User: The target is a ribbon-helix-helix domain-containing protein from Pseudomonadota: MCYVFAGQSPESYDFISRSVRLGGHSTSVRLEAKFWTIIDDIAEKQHMTTGQFLSLLYDEATELHGEVSNFASLLRCSCVMYLSQPADVINTAKHQLRVQAH

The starting binder is a nanobody: EVQLVESGGGLVQPGGSLRLSCAASGFLVVLTILSWVRQAPGKGLEWVATIGLDPDDKDYVDSVKGRFTISRDNAKKSLYLQMNSLRAEDTAVYYCAKYDVELGEFDSRGQGTLVTVSS

Computed backbone of the complex, before any changes:
């Protein structure tokens, strides 16, 4: 186990900054390279550019919370949530037919 | 405030098609698993289909496989159900629902849209 974690390429956790448009403004976002790889995959699978995905997530989070004080942290947590979904999540959803009626 | 608003229901003949839409807001739509459920007259709720965060990750109740297609457009905050080869037994109120992965349950649904399949 220790060799697996320590054997990671340093490039995978080097910080990379990308300039992105959030709320109509150019903003710099700094993340470890591995998170950018995950974010690019999420965006591609949803048929949008990474910039479009980031702008959409930022707008949704702003609508919910009024402001987004740490967007990089939101992105890292979102990546963890995306990767952490159990293999059976859709199967779990179909057996959990508990929708608020009334 | 969570809002899920279904539309596109109507009266259609057997063998016909309808496309249902759900407009979603008030939550992180792009990070939320979404589902269609339905309630036929005098029956309980039935799960129809679920789509994951990856839109290719989807599943259906056996009775609609090959006829219905669930899809989503996160840029428009919308969920869709394309219903083809409709049968009388598909008559129901169709609801859009969001699934809370951490709670392990559906926590919200819309008011529904009525689909009637009749000659």
């Amino acid at each position: 186990m220790c060799y697996v974690f320590a054997g990671q390429s340093p490039e995978s956790y080097d910080f990379i900054s990308r300039s992105v448009r959030l709320g109509g403004h150019s903003t710099s976002v700094r993340l470890e390279a591995k998170f950018w790889t995950i974010i690019d995959d999420i965006a591609e699978k949803q048929h949008m550019t990474t910039g479009q995905f980031l702008s959409l997530l930022y707008d949704e989070a702003t609508e919910l919370h009024g402001e987004v004080s740490n967007f990089a942290s939101l992105l890292r947590c979102s990546c963890v949530m995306y990767l952490s979904q159990p293999a059976d999540v859709i199967n779990t959803a179909k057996h959990q037919l508990r929708v608020q009626a009334h | 405030e969570v809002q899920l608003v279904e539309s596109g229901g109507g009266l259609v003949q057997p063998g016909g098609s309808l496309r249902l839409s759900c407009a979603a807001s008030g939550f992180l739509v792009v990070l939320t698993i979404l589902s269609w459920v339905r309630q036929a007259p005098g029956k309980g709720l039935e799960w129809v289909a679920t789509i994951g965060l990856d839109p290719d990750d989807k599943d259906y109740v056996d009775s609609v496989k090959g006829r219905f297609t669930i899809s989503r457009d996160n840029a428009k905050k919308s969920l869709y159900l394309q219903m083809n080869s409709l049968r009388a037994e598909d008559t129901a109120v169709y609801y859009c629902a969001k699934y809370d992965v951490e709670l392990g349950e559906f926590d919200s649904r819309g008011q529904g849209t009525l689909v009637t399949v009749s000659s």

How does it sit?

Advisor: With each chain numbered sequentially, the binder's CDR1 residues L28, V30 and L31 cover a largely hydrophobic helical patch including target F53, L57, L64 and M81. CDR2 reaches target K45, Q46, Y82 and I90, while CDR3 and the framework meet the target helix bearing A93 and L97. These structures and the effects of all changes are computed, not measured. Each candidate changes the baseline, meaning the best binder so far.

User: Binder V101 grazes target Q85 and V89. Would you estimate that V to M at position 101 strengthens, weakens or preserves binding?

Advisor: Preserves it, by this estimate. The longer methionine rests against target Q85, while binder L45 loses target L97. The baseline stays.

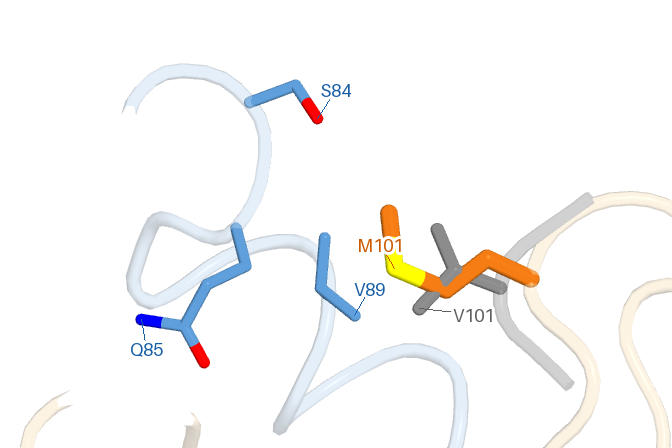
V to M at position 101 beside target S84, Q85 and V89, with the old side chain gray, the new orange and the target blue. Dashes in these pictures mark polar contacts in a single prediction; some don't hold up in repeat predictions, and the text doesn't count them.

User: Binder L53 contacts target Y82 and Q85, and binder E105 brushes target Q96 and R98. What do L to Y at position 53 and E to Y at position 105 together do to affinity?

Advisor: They leave predicted affinity about unchanged. Binder Y53 keeps both contacts and adds a backbone hydrogen bond to target Q46, and binder Y105 meets target Q96 and Q100. Losses elsewhere, including binder D59's salt bridge to target K94, may offset this. Neither change is kept.

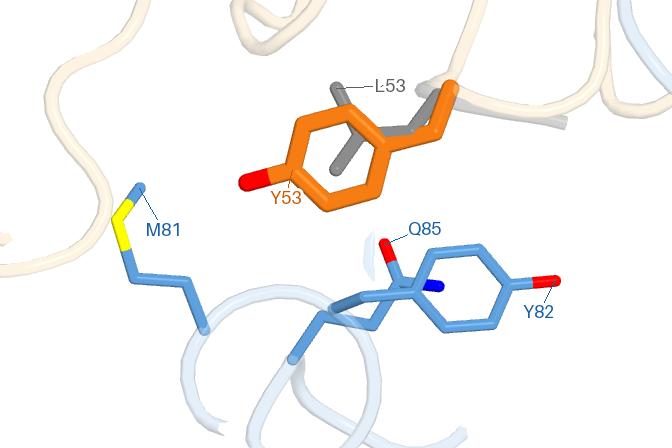
L to Y at position 53 beside target M81, Y82 and Q85.

User: Binder I33 lies against target V89. I to L at position 33 would impair recognition: true or not?

Advisor: Not true; predicted recognition stays steady. Leucine, similarly sized and hydrophobic, makes the same contact. The baseline stands.

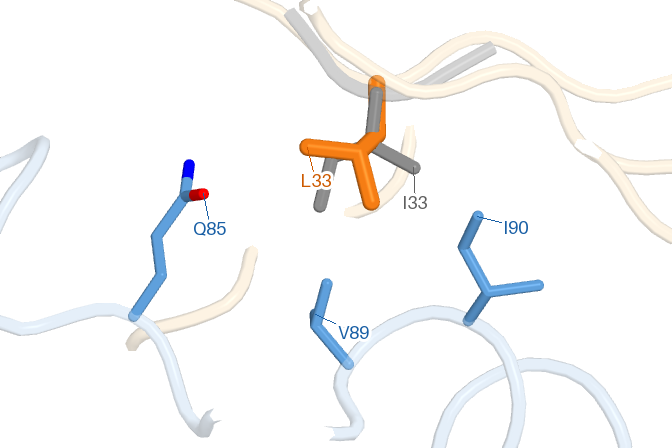
I to L at position 33 beside target Q85, V89 and I90.

User: Binder T32 has no consistent target partner. Does T to I at position 32 strengthen the hold?

Advisor: No, modelled binding stays roughly level. Isoleucine finds no partner either, which probably explains it. Threonine stays.

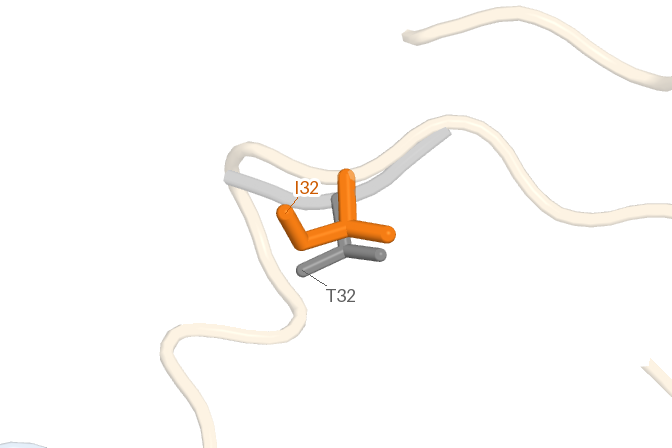
T to I at position 32, with no target residue close enough to draw.

User: Binder V101 only skims target Q85 and V89. Rate V to L at position 101: helps, hurts, or neutral?

Advisor: Neutral, as predicted. Leucine reaches target M81 as binder L31 loses it, possibly an even trade. Valine stays.

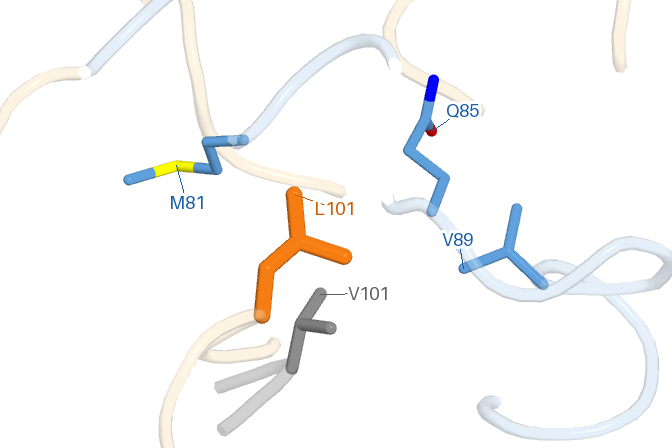
V to L at position 101 beside target M81, Q85 and V89.

User: Binder Y99 contacts target A93, and binder G104 grazes target Q96. With Y to F at position 99 and G to K at position 104, is binding stronger or weaker?

Advisor: Stronger, by prediction, and both changes enter the baseline. Binder F99 nestles among target V89, T92, A93 and Q96, and binder K104 touches target T92. Dropping the hydroxyl may seat the ring better against the helix, but neither change can be credited alone.

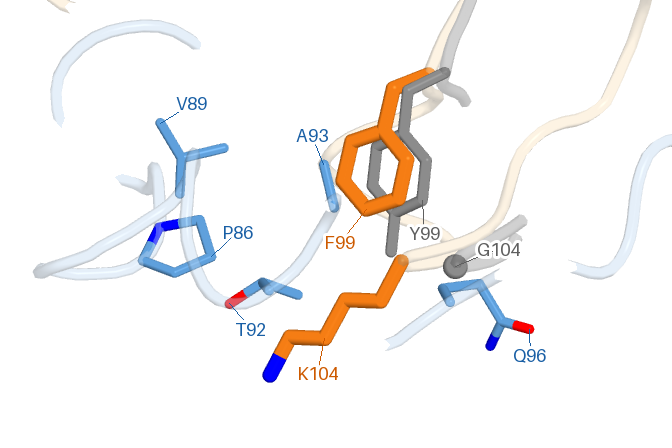
Y to F at position 99 and G to K at position 104 beside target P86, V89, T92, A93 and Q96.

User: Binder L53 now leans on target Y82. What is your estimate for L to P at position 53: does it strengthen, weaken or preserve binding?

Advisor: Weakens it greatly, by this estimate. Proline merely brushes target Q46 and Q85, and binder V30 and L31 both lose target L57. Its short, rigid ring may give up packing and disturb neighbouring CDR1. Leucine stays.

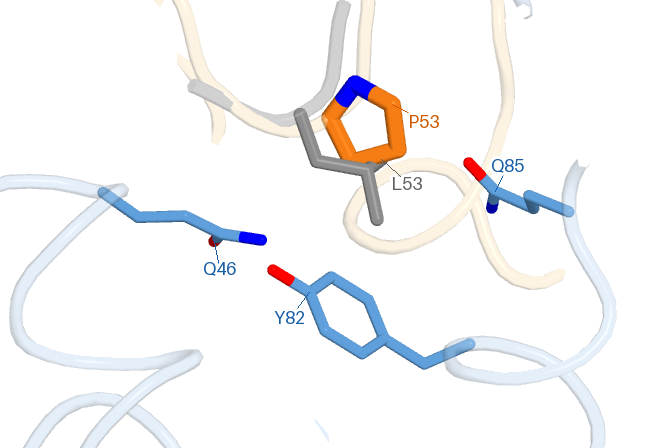
L to P at position 53 beside target Q46, Y82 and Q85.

User: Binder P55 touches H47 in a target loop. Tell me what P to V at position 55 does to affinity.

Advisor: It raises predicted affinity greatly and joins the baseline. Valine contacts target Q46 and H47 and forms a backbone-to-backbone hydrogen bond with target K45. Unlike proline, it has a backbone NH to donate and more freedom to turn, which plausibly permits that bond.

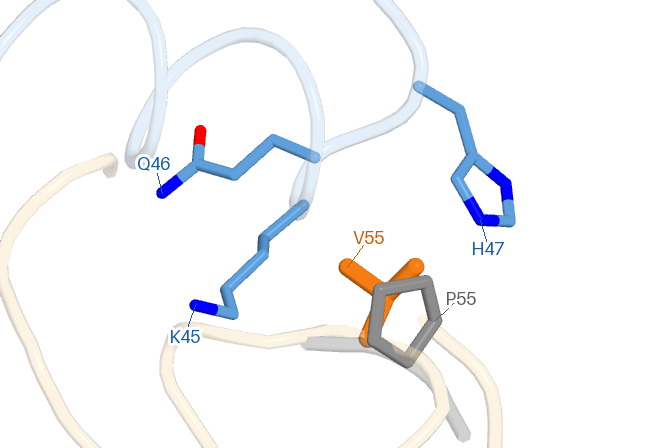
P to V at position 55 beside target K45, Q46 and H47.

User: Binder F106 sits against target A93 and L97. F to Y at position 106 would impair recognition: true or not?

Advisor: Not true; predicted recognition improves, and tyrosine enters the baseline. It keeps both contacts, adds target Q96 and hydrogen-bonds to the backbone of target A93, while its own backbone bonds to target Q100. The hydroxyl likely adds a polar anchor without sacrificing ring packing.

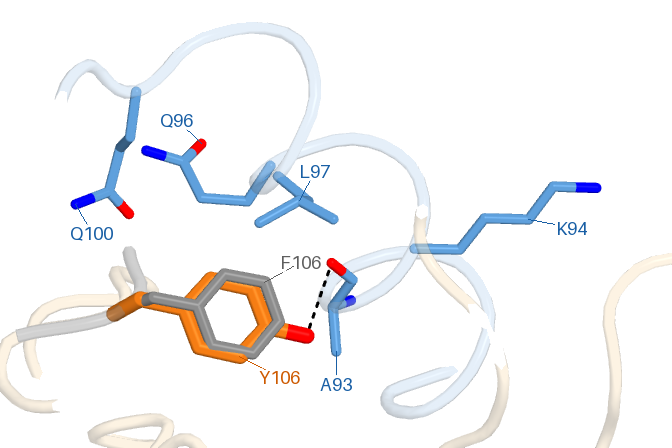
F to Y at position 106 beside target A93, K94, Q96, L97 and Q100.

User: Binder E105 now contacts target Q96. Does E to V at position 105 strengthen the hold?

Advisor: No, expected binding stays roughly the same. Valine only grazes target Q100, suggesting the old contact matters little. Glutamate stays.

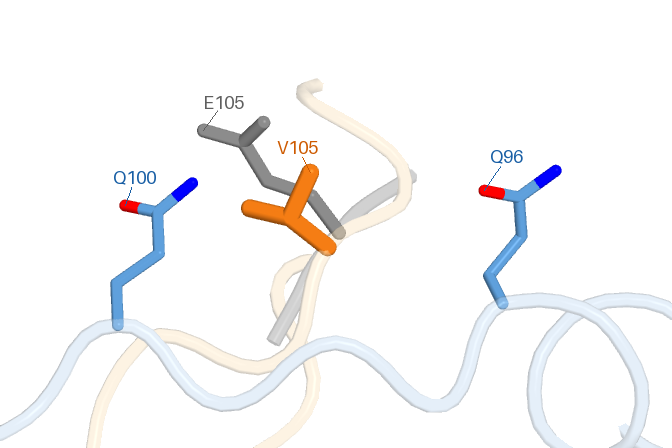
E to V at position 105 beside target Q96 and Q100.

User: Binder V30 fits against target F53, L56, L57 and E60, with backbone hydrogen bonds to target Q46 and E60. Binder L53 touches target M81. Rate V to H at position 30 with L to W at position 53: helps, hurts, or neutral?

Advisor: Hurts predicted binding badly, so neither is kept. Histidine loses target L57 and the bond to target E60. Tryptophan adds target Y82, while other CDR1 contacts fall away. A polar ring may suit the hydrophobic patch poorly, or tryptophan may crowd CDR1; this candidate cannot separate them.

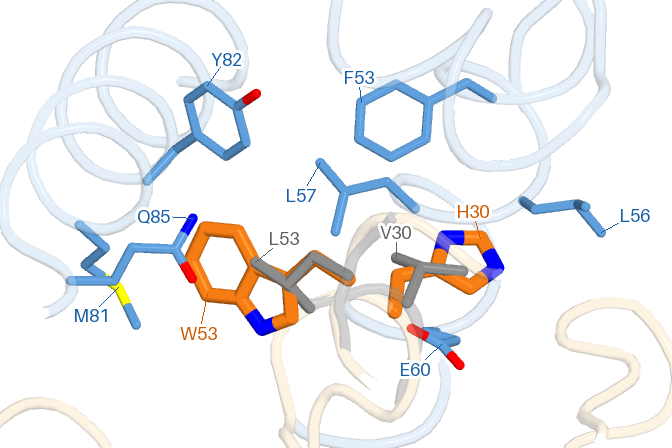
V to H at position 30 and L to W at position 53 beside target F53, L56, L57, E60, M81, Y82 and Q85.

User: Binder F27 skims target E60 and L64, and binder D59 skims target I90. With F to M at position 27 and D to S at position 59, is binding stronger or weaker?

Advisor: Weaker, by prediction, so the baseline stands. Both new residues remain marginal, and binder Y106 loses its backbone bond to target Q100. The local contacts do not explain the drop.

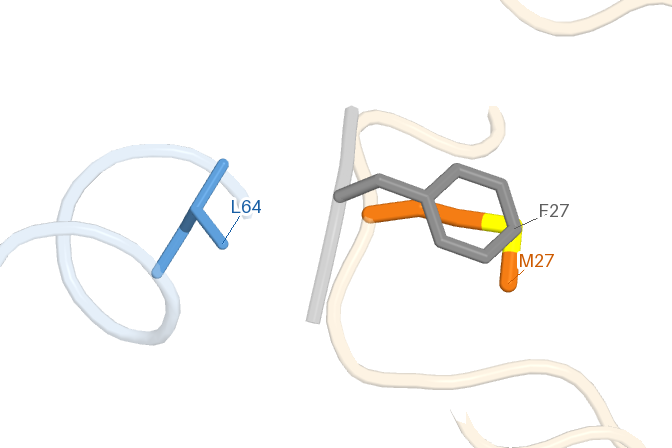
F to M at position 27 beside target L64.

User: Binder I33 still meets target V89. Would you estimate that I to T at position 33 strengthens, weakens or preserves binding?

Advisor: Preserves it, by this estimate. The smaller threonine hardly reaches target Q85 and V89, but binder V101 picks up target V89, perhaps compensating. Isoleucine stays.

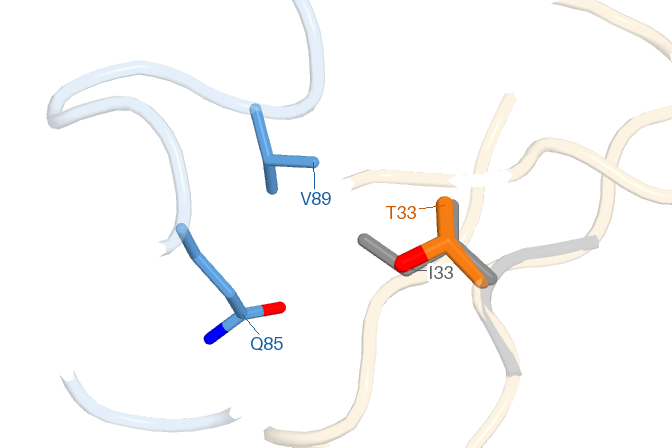
I to T at position 33 beside target Q85 and V89.

User: Binder V30 occupies the patch around target F53 and L57, and binder E102 touches target M81. What do V to I at position 30 and E to Q at position 102 do to affinity?

Advisor: They leave computed affinity about unchanged. Isoleucine keeps valine's packing and backbone bonds and adds target M48, while glutamine still meets target M81. Both seem to fill the existing roles, and neither is kept.

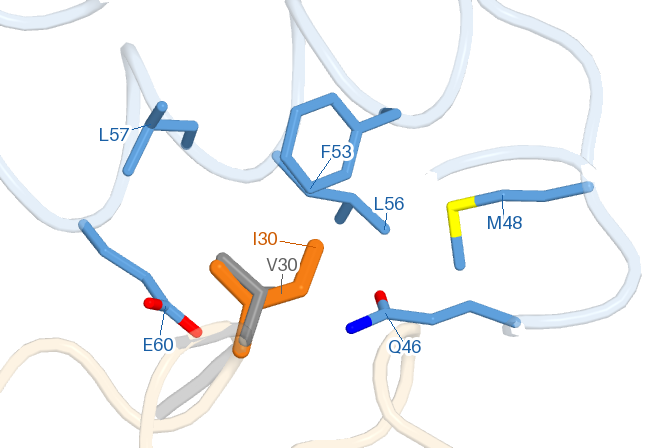
V to I at position 30 beside target Q46, M48, F53, L56, L57 and E60.

User: Binder E105 rests against target Q96. E to L at position 105 would impair recognition: true or not?

Advisor: Not true; modelled recognition stays steady. Leucine makes the same contact, so the charge appears dispensable. The baseline stands.

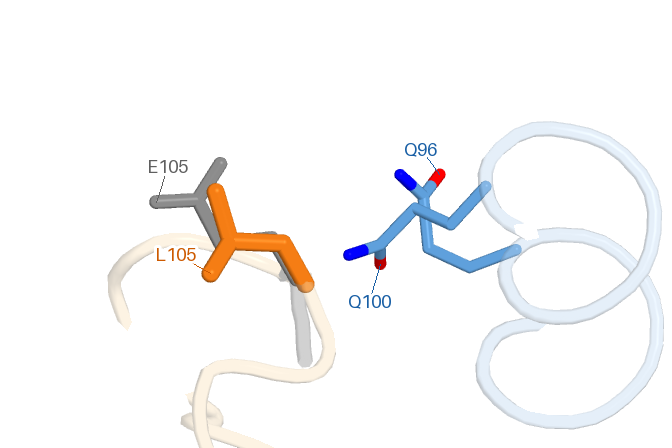
E to L at position 105 beside target Q96 and Q100.

User: Binder T50 contacts target I90. Does T to N at position 50 strengthen the hold?

Advisor: No, predicted binding gets much weaker. Asparagine still touches target I90, but binder D57 loses that residue, binder L53 loses target M81, and binder F99 trades target Q96 for V89. Threonine's compact, branched shape may support CDR2, though the contacts do not fully explain so large a drop. Threonine stays.

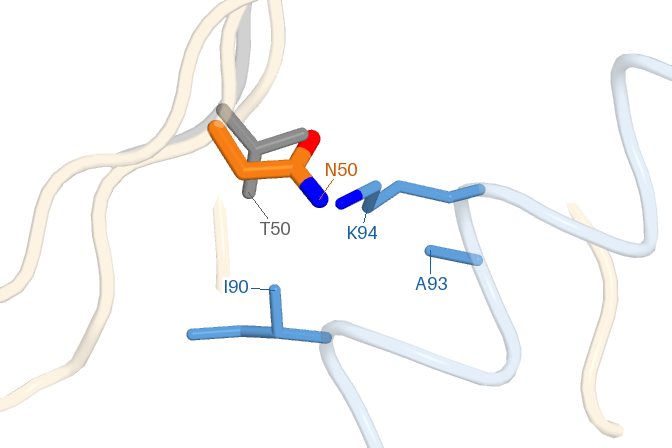
T to N at position 50 beside target I90, A93 and K94.

User: Which design comes out best?

Advisor: The best carries P to V at position 55, Y to F at position 99, G to K at position 104 and F to Y at position 106. It is predicted to bind far better than the start, with a confidently modelled interface.

Its sequence is: EVQLVESGGGLVQPGGSLRLSCAASGFLVVLTILSWVRQAPGKGLEWVATIGLDVDDKDYVDSVKGRFTISRDNAKKSLYLQMNSLRAEDTAVYYCAKFDVELKEYDSRGQGTLVTVSS

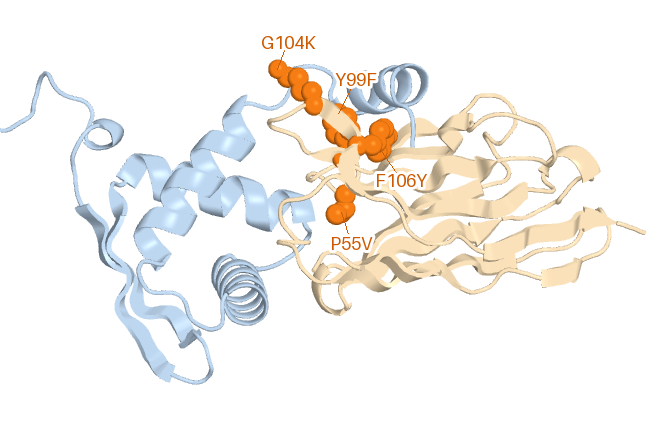
The whole final complex, with the target pale blue, the binder pale orange and side chains differing from the start as orange spheres.

User: What does this target want from a binder?

Advisor: The predictions favor hydrophobic CDR1 side chains over the helical patch around target L57: leucines at binder positions 28 and 31, and valine or isoleucine at 30, with backbone bonds to target Q46 and E60. In CDR2, they favor threonine at 50, leucine or possibly tyrosine at 53, and valine at 55, whose backbone can bond to target K45. Along the helix bearing target A93, they favor binder Y106, and binder F99 paired with K104.

Binder positions 32, 33, 101 and 105 tolerate the changes tried without predicted gain. Avoid proline at binder positions 53 and 55, asparagine at 50, and the binder pairings H30 with W53 and M27 with S59.